Scientist: The target is the eukaryotic cyclin-dependent kinases regulatory subunit: MSKKQIYYSDKYTDEEFEYRHVVLPKQLSKLVPTSHLMTEEEWRGLGVQQSQGWIHYMIHKPEPHILLFRRPLPKD

The starting binder is a nanobody, numbered sequentially along its chain: QVQLVESGGGLVQPGGSLRLSCAASGRSFSDDNLRSMAWFRQAPGQGLEAVATIIWKSGRPYYADSVKGRFTISRDNSKNTLYLQMNSLRAEDTAVYYCAAVVVDGEVALYWGQGTLVTVSS

The predicted pose of the binder on its target:
């Protein structure tokens, strides 16, 4: 058994979305789907701990353990 | 801290069935800390392959394409036990099967069992 930290990047925005990436320990890479974007339930099942509303929006094929997230900015 | 013990492996003919079990033992953990469990396998001379994953709280399963329609992952959360029903077994399913658990307690940990051998041969 080996305990590892999940890395949560700083956030950045464009006019519509807030973005971040999350880096899983490499030992979890084989649990990351290669053919579909993960639901919230799926990425929480890999141990990701972040607030509601984050959407896994793109698969980073060269390094699948790097998860790319975005969420809508508040409309106000 | 968590021990995973697989059972149910053995020798079976092609087309046959086996049911694997994985019991959690030793130090207990809450349902909130256990996020998912999975079956992996490793055939002789091959790398480790994820076979099936189950989200512990909901029971929602996910499968590798190579086993869809033939294998069913399930769990009994009252017994902290994971199952893999393997039907329509083929020679290429021959492997050591490992149970794994994803646990979060501030950090993420992946716990492994010792494995159970499944041999599919006539």
């Amino acid at each position: 058994m080996s305990k590892k930290q999940i890395y949560y990047s700083d956030k950045y925005t464009d006019e519509e979305f807030e973005y971040r990436h999350v880096v899983l320990p490499k030992q979890l890479s084989k649990l990351v789907p290669t053919s579909h974007l993960m639901t919230e339930e799926e990425w929480r099942g890999l141990g990701v701990q972040q607030s509601q509303g984050w959407i896994h929006y793109m698969i980073h094929k060269p390094e699948p353990h790097i998860l790319l997230f975005r969420r809508p900015l508040p409309k106000d | 801290q968590v021990q995973l013990v697989e059972s149910g492996g053995g020798l079976v003919q092609p087309g046959g069935s086996l049911r694997l079990s994985c019991a959690a033992s030793g130090r207990s953990f809450s349902d909130d800390n256990l996020r998912s469990m999975a079956w992996f396998r490793q055939a002789p001379g091959q790398g480790l392959e994820a076979v099936a994953t189950i989200i512990w709280k909901s029971g929602r399963p996910y499968y590798a394409d190579s086993v869809k329609g033939r294998f069913t992952i399930s769990r009994d959360n009252s017994k902290n036990t994971l199952y893999l029903q393997m039907n329509s077994l083929r020679a290429e399913d021959t492997a050591v099967y490992y149970c794994a658990a994803v646990v979060v307690d501030g950090e993420v940990a992946l716990y492994w069992g010792q494995g159970t051998l499944v041999t599919v041969s006539s």

Colleague: Every structure and binding outcome here is computed, not measured.

Scientist: Binder T53 grazes target L31, binder V102 rests against target L46, and binder A109 skims target S2 and K3. Is T53Y+V102I+A109L predicted to harm or help the complex?

Colleague: To help, and this mutant becomes the running best. Y53 lies against target L31 and L46, I102 against L28 and L46, and L109 against M1 and K3. Larger side chains probably cover the target's leucine patch better, though this comparison cannot divide the credit.

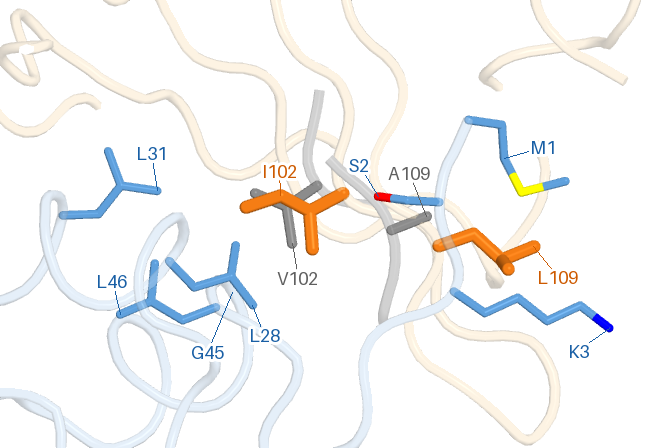
V102I+A109L near target M1, K3, L28 and L46, with old side chains gray, new ones orange and target residues blue. These views use one predicted model apiece and draw its polar contacts as dashes; the description keeps to bonds found in a majority of the models.

Scientist: Y53T alone reverses the change beside target L31 and L46. How would you characterise the outcome?

Colleague: Predicted binding is greatly impaired, so Y53 stays. No reliable bound arrangement emerges, suggesting that threonine is too short to replace the ring across those leucines.

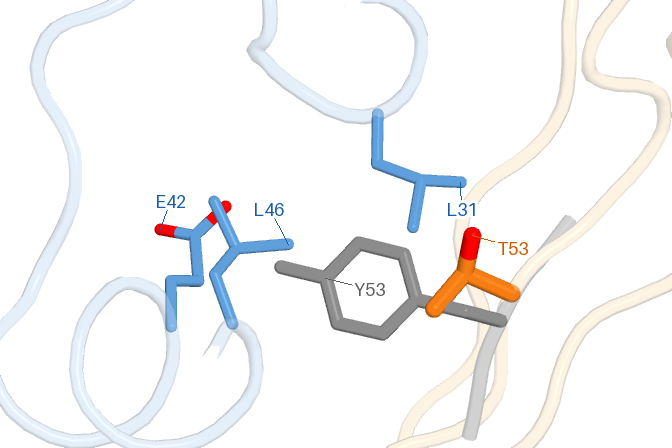
Y53T beside target L31, E42 and L46.

Scientist: Binder R60 forms a salt bridge with target E41, while binder Y62 and E107 touch target E42 and K3, respectively. Does R60L+Y62F+E107R gain predicted affinity?

Colleague: No, it loses some and is dropped. L60 and F62 keep their neighbours, but the salt bridge disappears, and R107 only brushes target K4 and Q5. Removing positive charge near glutamates and adding it near lysines could both hurt.

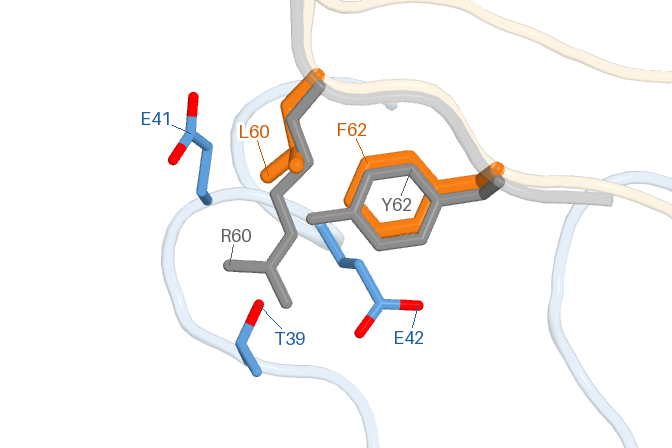
R60L+Y62F beside target T39, E41 and E42.

Scientist: Y62I+V104I changes binder residues touching target E42 and Q49, respectively. Harmful or helpful?

Colleague: Very helpful in the prediction, making this the running best. I62 still meets target E42, and I104 reaches G47 as well as Q49. Target E42 also gains a salt bridge with binder R60 and a hydrogen bond from binder Y53 to its backbone. Removing the ring at 62 may let those neighbours settle closer.

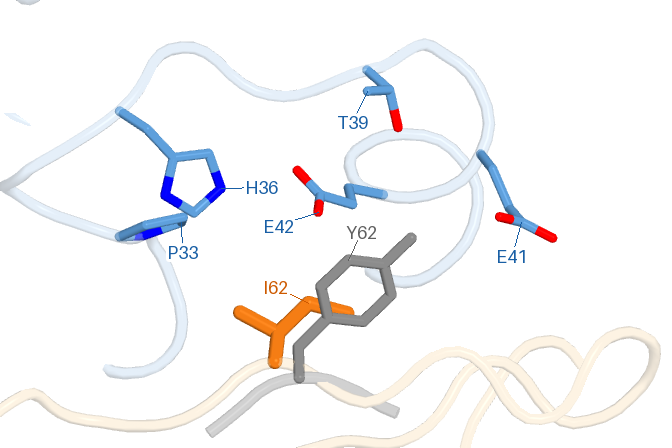
Y62I among target P33, H36, E41 and E42.

Scientist: Binder R35 touches target G45, and binder L109 touches target M1 and K3. Binder L110 contacts target K4, Q27 and L28, with a backbone hydrogen bond to S2. What is the outcome of R35Q+L109S+L110V?

Colleague: Much poorer predicted binding, so the running best stands. The mutant has no convincing placement on the target. Shrinking both leucines may sacrifice nonpolar contact, but R35Q could also be responsible.

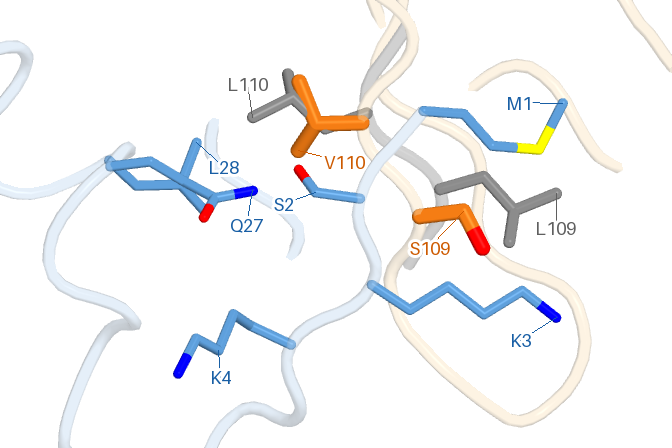
L109S+L110V near target M1, K3, K4 and Q27.

Scientist: Binder I104 touches target G47 and Q49. Binder V108 sits against target K4, I6 and G47, pairing backbones with K4. Does I104V+V108I raise affinity?

Colleague: No, predicted affinity falls sharply, and neither change is kept. Those contacts all survive, and I108 also reaches target P25 and L28. The contacts do not explain the loss; touching more residues need not mean fitting better.

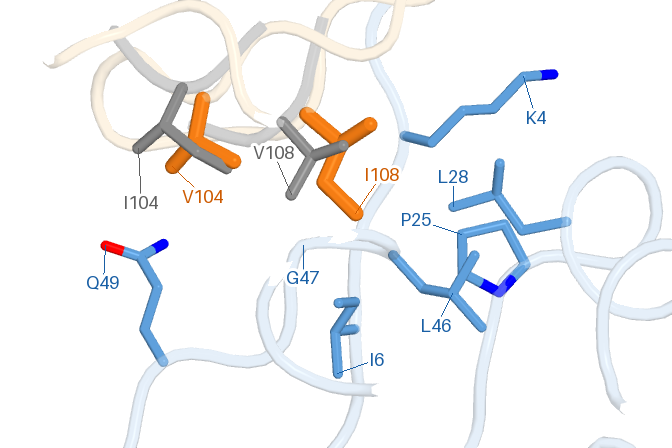
I104V+V108I near target I6, P25, L28, G47 and Q49.

Scientist: Binder I55 leans on target E41, and binder R60 touches target E41 and E42, forming a salt bridge with the latter. Does I55R+R60H harm or help?

Colleague: It badly harms the modelled complex and is discarded. R55 touches target E41 without a salt bridge, and H60 offers E42 a hydrogen bond instead of one. Histidine is shorter and usually uncharged, and the relocated arginine apparently fails to compensate.

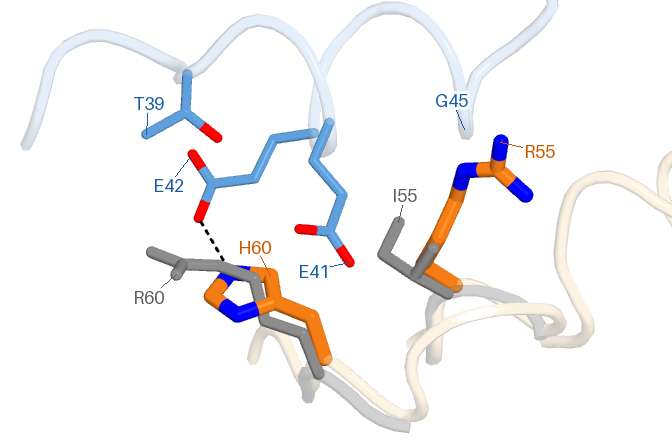
I55R+R60H beside target E41 and E42.

Scientist: V108F+L109A replaces the valine against target K4, I6 and G47 and the leucine against target M1 and K3. How does binding fare?

Colleague: It is predicted to weaken, so both residues stay. F108 reaches target P25 and L28 but loses the backbone bond to K4, while A109 makes no lasting contact. The bulky ring may push the binder's CDR3 loop out of register.

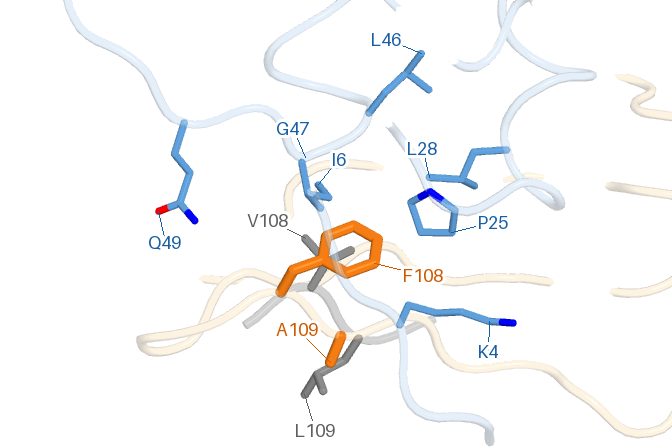
V108F+L109A near target K4, I6, P25 and L28.

Scientist: Binder G106 skims target Q49, while binder V108 and L110 pair backbones with target K4 and S2. Is G106H+V108E+L110N a gain in affinity?

Colleague: No, it is a large predicted loss and is set aside. The binder shifts, E108 keeps target K4 but leaves I6 and G47, and N110 has no stable partner. Polar side chains probably suit the surface around target I6 and L28 poorly.

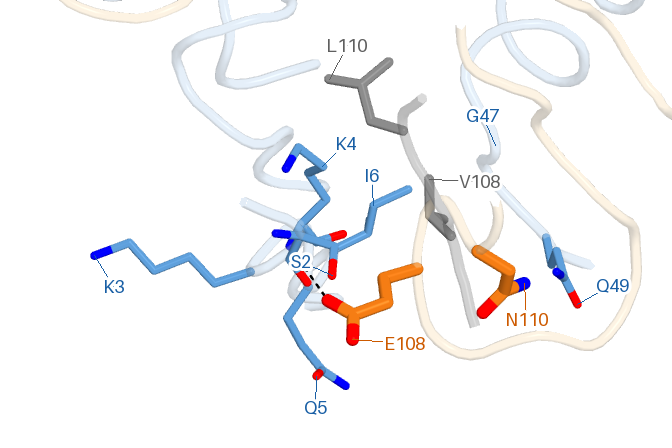
V108E+L110N near target S2, K4, I6 and G47.

Scientist: Binder R35 lies against target G45, and binder S58 hydrogen-bonds to target E41. Is R35F+S58N harmful or helpful?

Colleague: Predicted to be very harmful, leaving the running best unchanged. There is no trustworthy complex to inspect. A rigid ring may fit poorly where arginine can bend, or asparagine may disrupt the serine's hydrogen bond.

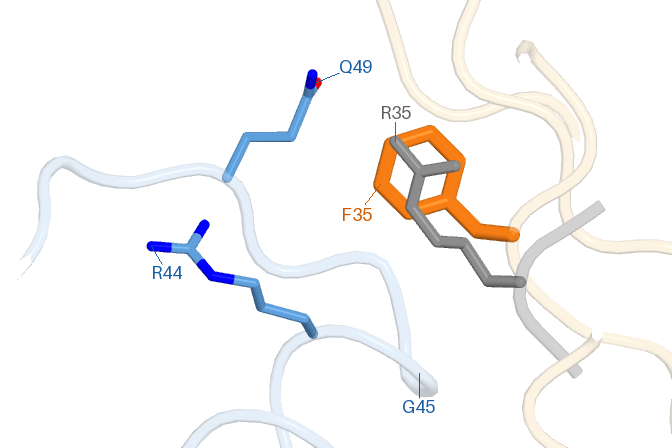
R35F beside target R44, G45 and Q49.

Scientist: R35S+E107R+L110F alters the residues that touch target G45, form a salt bridge with K3, and nestle against K4, Q27 and L28, respectively. Characterise the outcome.

Colleague: Severely impaired predicted binding, and nothing carries forward. No dependable binding geometry appears. R107 could repel target K3 and F110 could crowd its site, but neither effect is separable from losing R35.

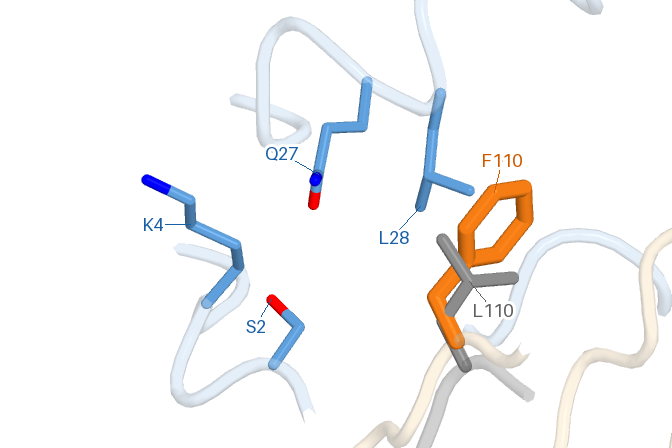
L110F among target S2, K4, Q27 and L28.

Scientist: Binder G106 lightly touches target Q49, and binder Y111 rests on target M1. Does G106N+Y111V improve affinity?

Colleague: No, computed affinity drops steeply, so the running best holds. Both positions keep their partners, but binder E107 loses its salt bridge to target K3. The loop may need glycine's flexibility, or valine may cover the methionine less well.

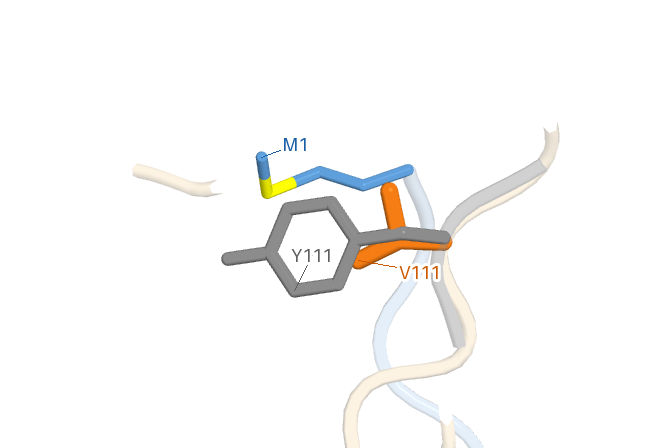
Y111V beside target M1.

Scientist: Binder S36 hydrogen-bonds to the backbone of target G45, binder A38 touches target L31, and binder E107 pairs with target K3. Would S36R+A38V+E107D harm or help?

Colleague: It does major harm in the prediction and is rejected. The binder finds no clear docking position. Larger residues at 36 and 38 may not fit so near the target, and aspartate keeps the charge at 107 but shortens its reach.

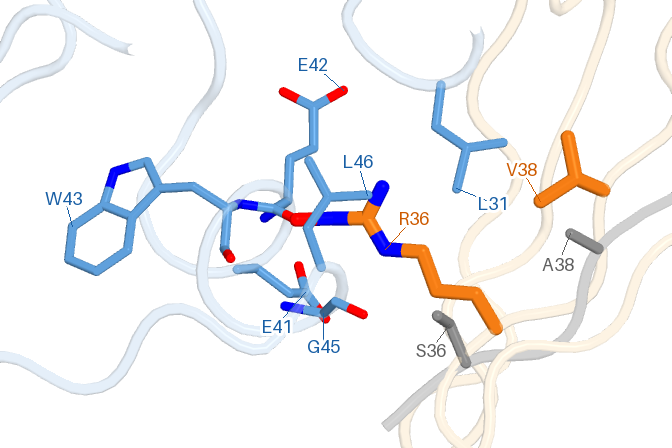
S36R+A38V near target L31, G45 and L46.

Scientist: Y53T+I62Y+L109A restores three starting residues. At present Y53 meets target L31, L46 and the E42 backbone, I62 meets E42, and L109 meets M1 and K3. What happens to binding?

Colleague: It is predicted to be far weaker, so none is restored. No credible complex forms in the model, as with Y53T alone. That change may suffice, so this says little about the others.

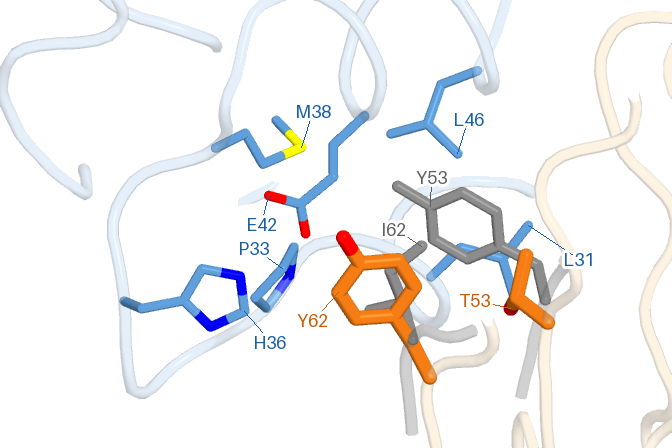
Y53T+I62Y among target L31, P33, E42 and L46.

Scientist: Binder I102 spans target L28 and L46. Is I102A a gain-of-affinity change?

Colleague: No, it greatly reduces predicted affinity, and I102 stays. The bound arrangement becomes uncertain. Alanine probably leaves a hollow against the leucines, although this does not show that isoleucine beats the original valine.

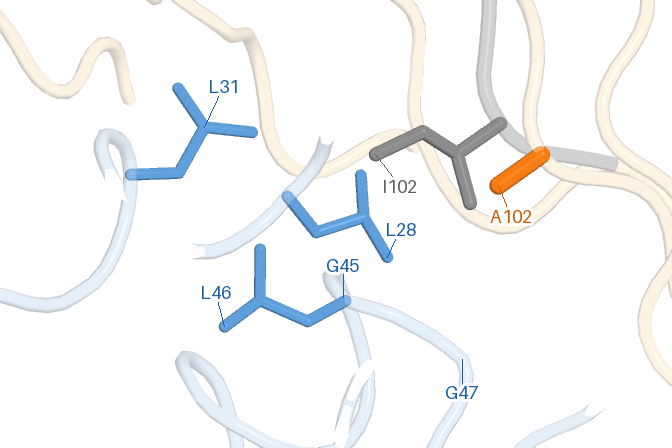
I102A beside target L28, L31 and L46.

Scientist: I55V trims the binder side chain against target E41. Harmful or helpful?

Colleague: Helpful, by prediction, and it joins the running best. V55 still touches target E41, which now forms a salt bridge with binder R60. The smaller side chain may leave room for that charged pair to meet.

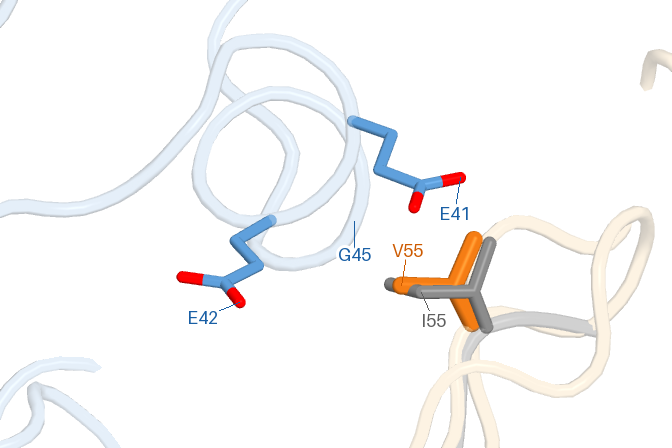
I55V beside target E41, E42 and G45.

Scientist: Binder I62 now contacts target P33 and E42. What is the binding outcome of I62Y alone?

Colleague: A large predicted impairment, so I62 remains. Tyrosine keeps target E42 and hydrogen-bonds to E41, but loses P33. Binder S36, A38 and F40 also lose packing against target G45, L31 and K30, respectively. The ring seems to unsettle the wider interface, supporting a role for Y62I in the earlier gain.

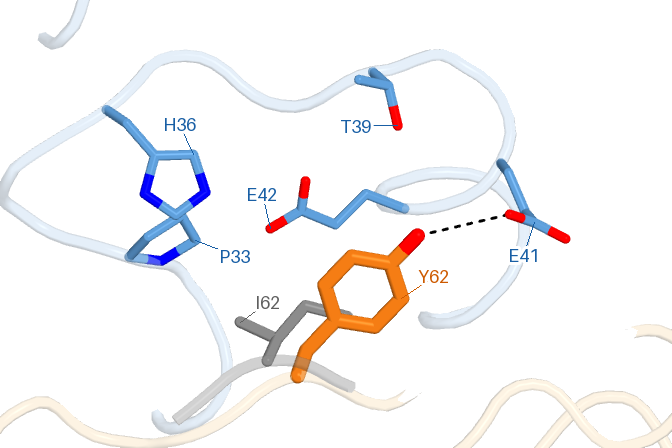
I62Y among target P33, H36, E41 and E42.

Scientist: Binder L109 lies along target M1 and K3. Does L109A alone increase affinity?

Colleague: No, predicted affinity is about unchanged, and the running best keeps L109. Alanine still touches target M1, while target K3 switches its salt bridge from binder E107 to D105. The leucine looks dispensable, which points to V108F as the likelier problem in V108F+L109A.

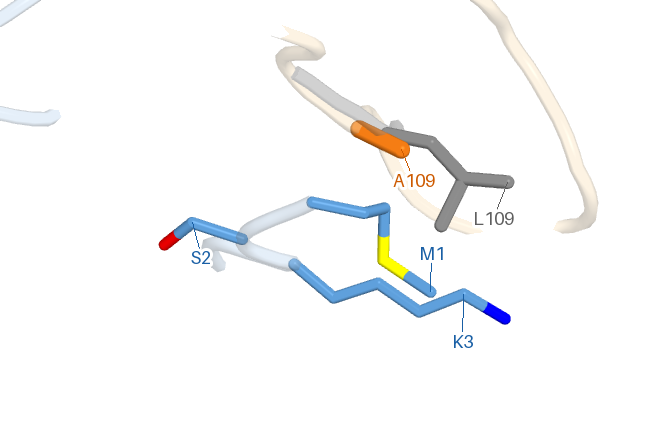
L109A beside target M1, S2 and K3.

Scientist: Which design is best overall?

Colleague: The one carrying T53Y+I55V+Y62I+V102I+V104I+A109L, predicted to bind far better than the start: QVQLVESGGGLVQPGGSLRLSCAASGRSFSDDNLRSMAWFRQAPGQGLEAVAYIVWKSGRPIYADSVKGRFTISRDNSKNTLYLQMNSLRAEDTAVYYCAAIVIDGEVLLYWGQGTLVTVSS

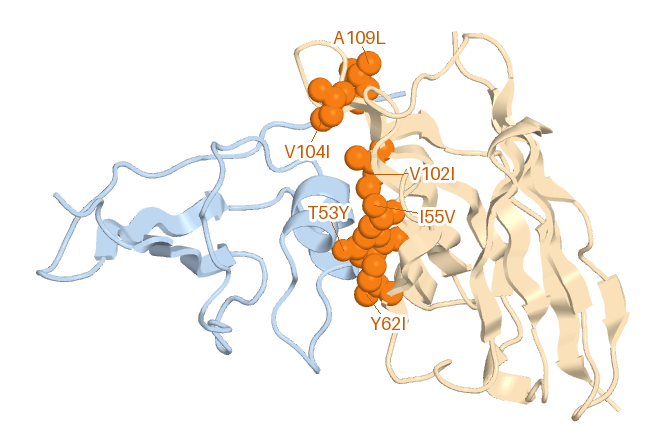
The final complex, with the target pale blue, the binder pale orange and side chains that differ from the start as orange spheres.

Scientist: What does this target want from a binder?

Colleague: The predictions favor substantial hydrophobic side chains over target L28, L31 and L46, supplied by binder Y53 and I102. Near target E41 and E42, they favor compact nonpolar residues, valine at binder position 55 and isoleucine at 62. Single changes support all four choices.

Combined changes suggest the rest less firmly: a positive binder R60 facing those glutamates, a negative binder E107 near target K3, and aliphatic binder V108 and L110 pairing backbones with target K4 and S2. They also favor keeping binder R35 and small residues at 36 and 38. Binder position 109 accepts alanine or leucine.

The predictions argue against shrinking 53 to threonine or 102 to alanine, returning tyrosine to 62, and probably enlarging or charging 108. They favor a snug fit across the whole interface over an extra contact at one position.